# Side-chain replacements in a minibinder for an avidin family protein

The target is an avidin family protein from Nitrosomonas.

Target sequence: MSTDFTNWQIFQSNEDVLIIHSTLNGDQLTGTVVTDDEELVGQLNGSVTGTGFGSIADFKIFWDDGSVGSYLGTLDHDIRLVGITFSVDDPVTQETFVSS

Starting minibinder: QSYYDLDGYEKVYIVVNGREIVLDSSQLDVILYDLFGDEAEEAIKNAKDKDEKEAAIIELLSEFFEQVRVELKN

Predicted structure:
């Protein structure tokens, strides 16, 4: 994963893969997201708070189909983001994710 | 895929940025492996009983998450 959150990917336990182009300005994370099959495009907005491992990521992806994914995680010792994701419309169906 | 023997856990509660997340045993397994890899395996494998295993899991997760709480199967 890029240490500046510019060009990176998310791999979810349901085998979804997201390609992310974002900018981290202070704690504010914003960007665009596309699924690896290019069928869905979204806008990312949220935060990464802290420095180095143990930083907290809390952001949403607002997909063009109107659905919203929530992502909550932390940076591990290898500076990979690890956490849980769910659709805000179905929060009981959770997946794990890891960044690359 | 299971990296640890976590079948005895029903739910684990963690807090991320003030929001409570509930993990089942398979999600817990993946999260622990992604965060700690083989390091967690030694701590969990060396636990002699459920109480020590629970304590090891709570200790590991508390490095990254707030308010870790475990609910065991009856």
């Amino acid at each position: 994963m890029s240490t500046d959150f510019t060009n990176w990917q998310i791999f979810q336990s349901n085998e979804d893969v997201l390609i992310i182009h974002s900018t981290l300005n202070g704690d504010q994370l914003t960007g665009t997201v596309v699924t690896d099959d290019e069928e869905l495009v979204g806008q990312l907005n949220g935060s990464v708070t802290g420095t180095g491992f143990g930083s907290i990521a809390d952001f949403k992806i607002f997909w063009d189909d109107g659905s919203v994914g929530s992502y909550l995680g932390t940076l591990d010792h290898d500076i990979r983001l690890v956490g849980i994701t769910f659709s805000v419309d179905d929060p009981v169906t959770q997946e794990t994710f890891v960044s690359s | 895929q299971s990296y640890y023997d976590l079948d005895g856990y029903e739910k684990v509660y963690i807090v991320v940025n003030g929001r409570e997340i509930v993990l089942d045993s398979s999600q817990l397994d993946v999260i622990l492996y992604d965060l700690f890899g083989d390091e967690a395996e030694e701590a969990i494998k060396n636990a002699k009983d459920k109480d020590e295993k629970e304590a090891a899991i709570i200790e590991l997760l508390s490095e990254f998450f707030e308010q870790v709480r475990v609910e065991l199967k009856n």

All structures and binding effects described here are computed predictions, not measurements.

## Trial 1: Gln27 to Arg

Changing Gln27 to Arg in the binder's first helix is predicted to make it less sticky toward the target. Glutamine hydrogen-bonds to the backbone of target Gln94 and rests against Thr96. The variant cannot be placed reliably, so arginine's contacts are unknown. The starting design remains the reference, the best so far and the basis for the next replacement.

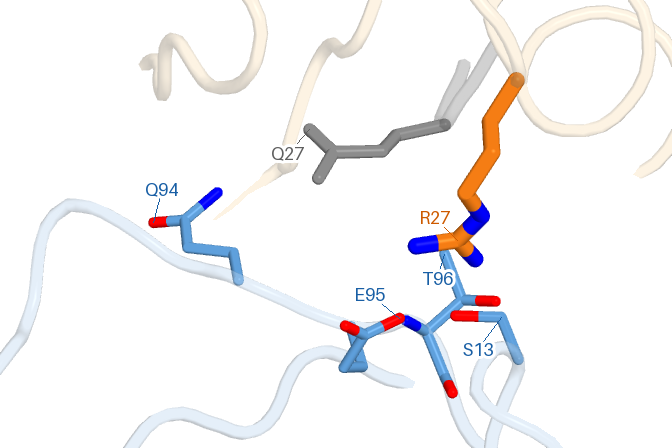
Gln27 to Arg, overlaid on the earlier pose, with the old side chain gray, the new one orange, and target Ser13, Gln94, Glu95 and Thr96 blue. Here and below, any dashes link polar atoms that lie close in one sampled model; the text follows the consensus of the predictions, so the two can differ.

## Trial 2: Val16 to Leu

With Val16 to Leu in the binder's first strand, predicted binding is far better. Valine touches only target Leu72, while the longer leucine also reaches Ile56 and Gly73. Fuller coverage of this hydrophobic patch probably outweighs some packing lost elsewhere. This variant becomes the reference.

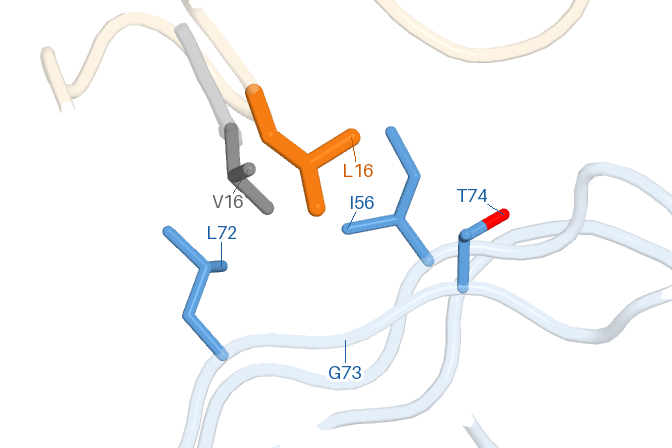
Val16 to Leu beside target Ile56, Leu72, Gly73 and Thr74.

## Trial 3: Phe64 to Tyr

Against the reference, Phe64 to Tyr in the binder's third helix is judged far worse in predicted binding. Phenylalanine lies against target Gly54, Thr74, Asp76 and His77. Tyrosine's extra hydroxyl may be hard to accommodate there, though without a dependable model of the variant this is conjecture.

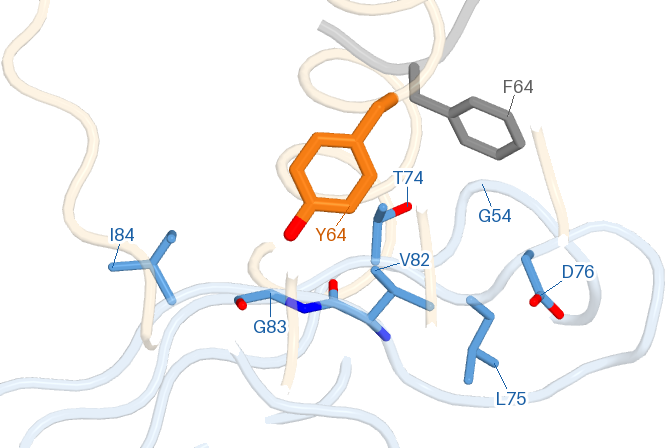
Phe64 to Tyr, overlaid on the earlier pose, near target Gly54, Thr74, Asp76 and Val82.

## Trial 4: Asn17 to Val

Asn17 to Val, in a binder loop, leaves the design far less sticky in the prediction. Asparagine touches target Ile56 and hydrogen-bonds to Asp58. Valine's side chain cannot form that bond, a plausible cost, although the variant's pose is uncertain.

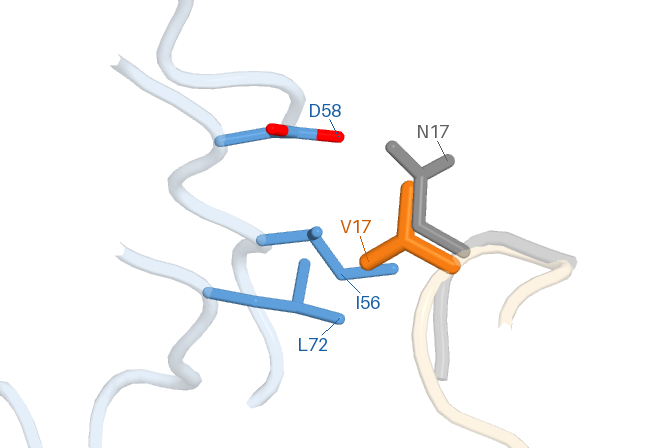
Asn17 to Val, overlaid on the earlier pose, near target Ile56, Asp58 and Leu72.

## Trial 5: Tyr9 to Ile

With Tyr9 to Ile in another binder loop, computed binding is far better. Neither side chain keeps a consistent contact with the target, so the interface contacts do not explain the gain. Ile9 joins Leu16 in the reference.

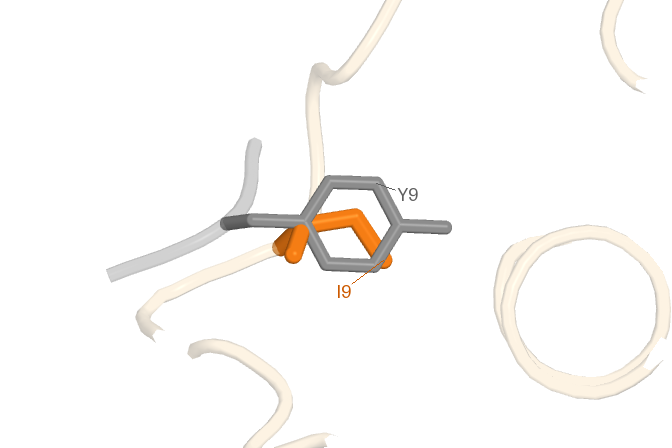
Tyr9 to Ile, with no target residue close enough to draw.

## Trial 6: Glu63 to Gln

Compared with the reference, Glu63 to Gln in the binder's third helix gives far worse predicted binding. Glutamate hydrogen-bonds to target His77 and leans on it, whereas glutamine only grazes it. The binder's neighboring Phe64 loses touch with that histidine too. Since the two side chains are similar in size, the negative charge may be what secures this contact.

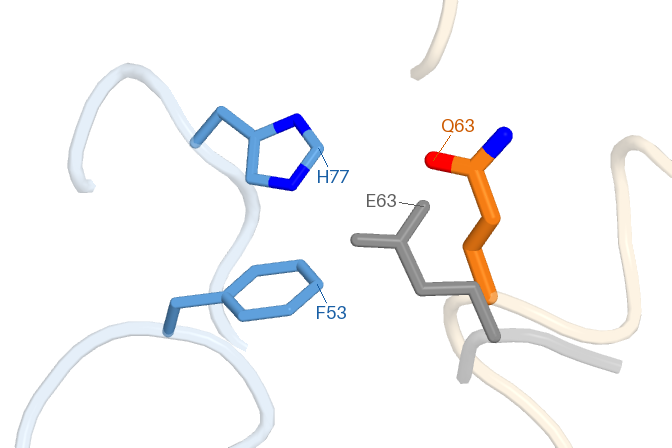
Glu63 to Gln beside target Phe53 and His77.

## Trial 7: Val30 to Asn

Val30 to Asn in the first helix is expected to make the binder stickier. Valine simply sits against target Thr96. Asparagine keeps that contact and adds a hydrogen bond, which likely suits the partly polar threonine better. The reference now carries Ile9, Leu16 and Asn30.

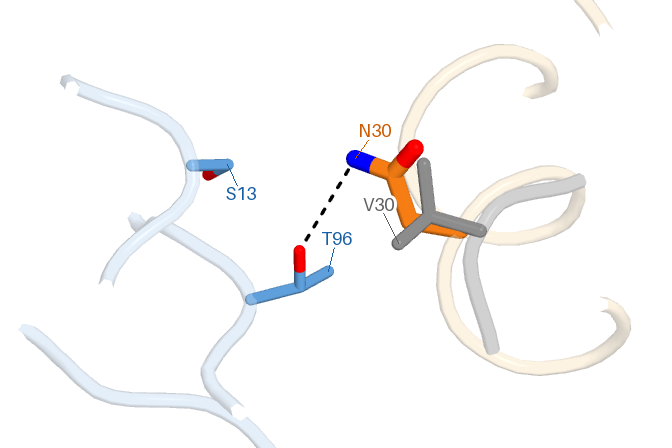
Val30 to Asn near target Ser13 and Thr96.

## Trial 8: Leu16 to Ala

With Leu16 to Ala in the binder's first strand, modelled binding is far worse. Alanine still touches target Ile56 and Leu72 but misses Gly73, and binder Asn17 loses its contact with target Ile56. A lone methyl group probably leaves this patch underfilled.

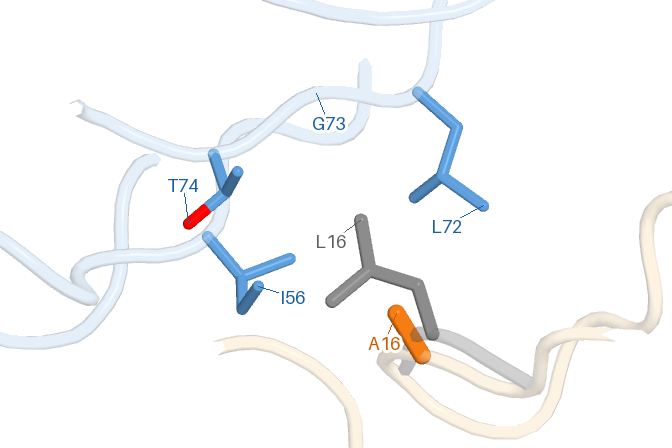
Leu16 to Ala beside target Ile56, Leu72, Gly73 and Thr74.

## Trial 9: Phe64 to Leu

The Phe64 to Leu variant, altered in the binder's third helix, is predicted to bind worse than the reference. Leucine keeps target Thr74 and picks up Phe53, but gives up Gly54, Asp76 and His77. Binder Glu63 also loses its hydrogen bond to target His77. The flat ring seems to span this surface in a way leucine cannot.

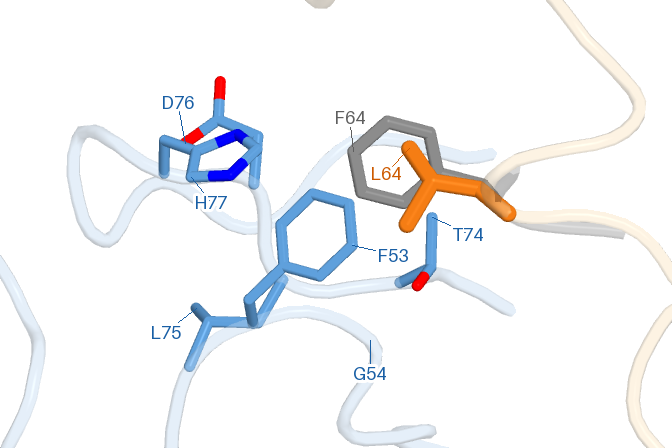
Phe64 to Leu among target Phe53, Gly54, Thr74, Asp76 and His77.

## Trial 10: Asp34 to Leu

Asp34 to Leu in the first helix is predicted to render the binder far less sticky. Both residues make a backbone hydrogen bond with target Arg80 and touch Val82 and Val98, so the local contacts do not explain the drop. Elsewhere, binder Phe64 slips off target Gly54. Losing a negative charge near the arginine might matter, but that is speculative.

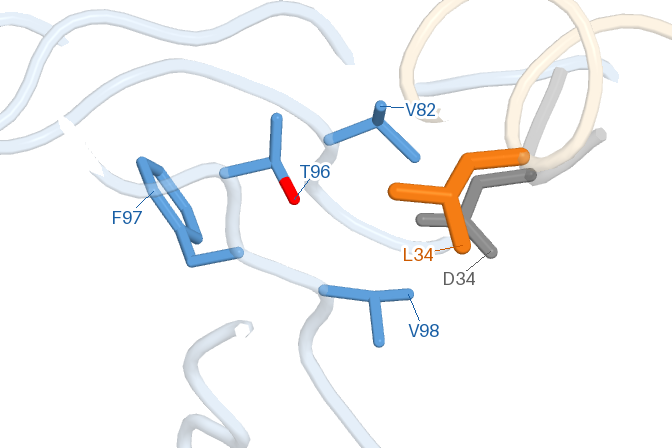
Asp34 to Leu near target Val82, Thr96, Phe97 and Val98.

## Trial 11: Ile21 to Phe

With Ile21 to Phe in the binder's second strand, predicted binding is far worse. The ring retains isoleucine's contacts with target Leu72 and Ile84 and reaches Phe86 as well. However, binder Arg19 loses its hydrogen bond to target Ser70, and binder Phe64 leaves target Gly54. The added bulk may disturb the wider fit.

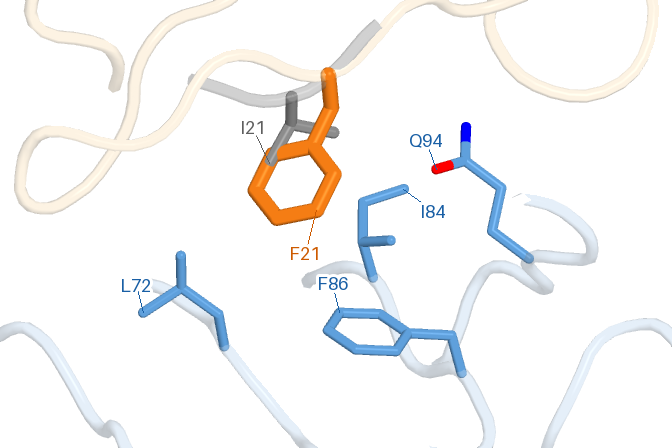
Ile21 to Phe beside target Leu72, Ile84, Phe86 and Gln94.

## Trial 12: Leu16 to Val

Set against the reference, Leu16 to Val, which restores the binder's starting residue, is judged far worse in computed binding. Valine touches target Leu72 and Gly73 here but falls short of Ile56. Together with trials 2 and 8, this suggests that leucine's length is needed to cover the whole patch.

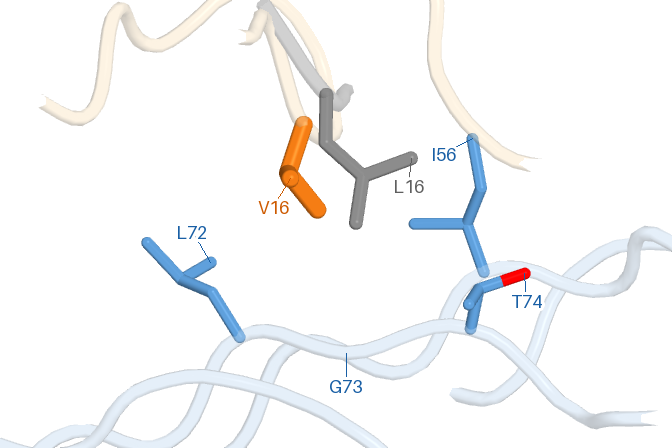
Leu16 to Val beside target Ile56, Leu72, Gly73 and Thr74.

## Trial 13: Ile31 to Phe

Ile31 to Phe in the first helix makes the binder far less sticky in the model. Isoleucine nestles against target Gly83 and Thr96, while phenylalanine trades Thr96 for Val82. Binder Gln27 and Asn30 also lose hydrogen bonds to target Gln94 and Thr96, respectively. The ring is probably too large to let the helix sit as before.

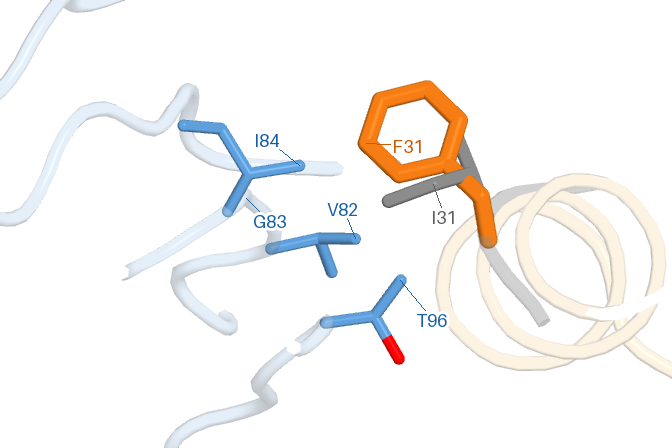
Ile31 to Phe near target Val82, Gly83, Ile84 and Thr96.

## Trial 14: Ile21 to Leu

With Ile21 to Leu in the binder's second strand, predicted binding is essentially unaffected. Both isomers contact target Leu72 and Ile84, although binder Gln27 loses a hydrogen bond to target Gln94. This site appears to tolerate different branching better than aromatic bulk. The reference keeps Ile21.

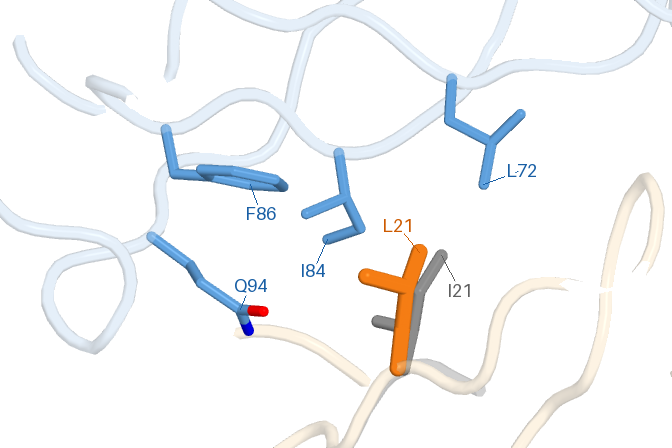
Ile21 to Leu beside target Leu72, Ile84, Phe86 and Gln94.

## Trial 15: Leu35 to Ile

The Leu35 to Ile variant, altered in the binder's first helix, is predicted to bind far worse than the reference. Either residue touches target Asp76 and Val82. Farther away, binder Arg19 loses its hydrogen bond to target Ser70 and sits near the target's Lys60, another positive charge. Isoleucine branches close to the backbone and suits helices less well, which might shift the fit.

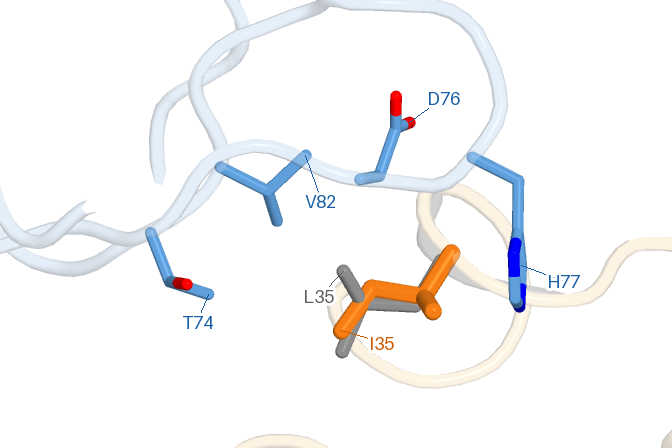
Leu35 to Ile near target Thr74, Asp76, His77 and Val82.

## Trial 16: Gln27 to Met

Gln27 to Met in the first helix is expected to leave the binder less sticky. Methionine still touches target Gln94 and Thr96 and adds Ile84, but forfeits glutamine's hydrogen bonds to Gln94. Binder Arg19, Val22 and Glu63 lose hydrogen bonds to the target too. The extra nonpolar contact apparently cannot make up for them.

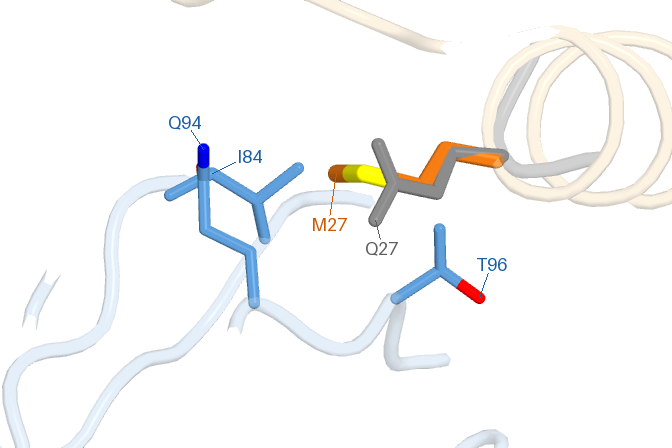
Gln27 to Met beside target Ile84, Gln94 and Thr96.

## The best design

The design from trial 7 is the best overall. It combines Tyr9 to Ile, Val16 to Leu and Val30 to Asn, has a confidently modelled interface, and is predicted to bind far better than the start.

Final sequence: QSYYDLDGIEKVYIVLNGREIVLDSSQLDNILYDLFGDEAEEAIKNAKDKDEKEAAIIELLSEFFEQVRVELKN

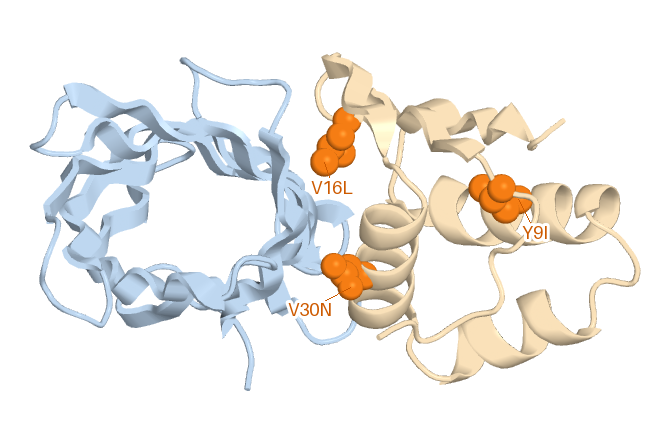
The final complex, with the target pale blue, the binder pale orange, and the side chains that differ from the start as orange spheres.

## What this target wants from a binder

The predictions favor medium-sized aliphatic side chains against the target's strands. Binder Leu16 covers target Ile56, Leu72 and Gly73, and either Ile or Leu at binder position 21 suits target Leu72 and Ile84. On the binder's first helix, Ile31 fits target Gly83 and Thr96, while Leu35 meets target Asp76 and Val82. At binder position 64, over target Thr74, phenylalanine is preferred to both leucine and tyrosine.

Around this core, they favor polar partners. Binder Asn17, Gln27, Asn30 and Glu63 hydrogen-bond to target Asp58, Gln94, Thr96 and His77, respectively. Binder Arg19 adds a salt bridge to target Asp58, though no trial tests its importance. The binder's Ile9 and Asp34 are also favored, for reasons the contacts leave open.

The changes to avoid in the binder, according to these predictions, are shrinking position 16, putting phenylalanine at 21 or 31, using isoleucine at 35, removing the acids at 34 or 63, and giving up the amides at 17 or 27. Reaching one more target residue is no guarantee of a predicted gain when existing hydrogen bonds are lost along the way.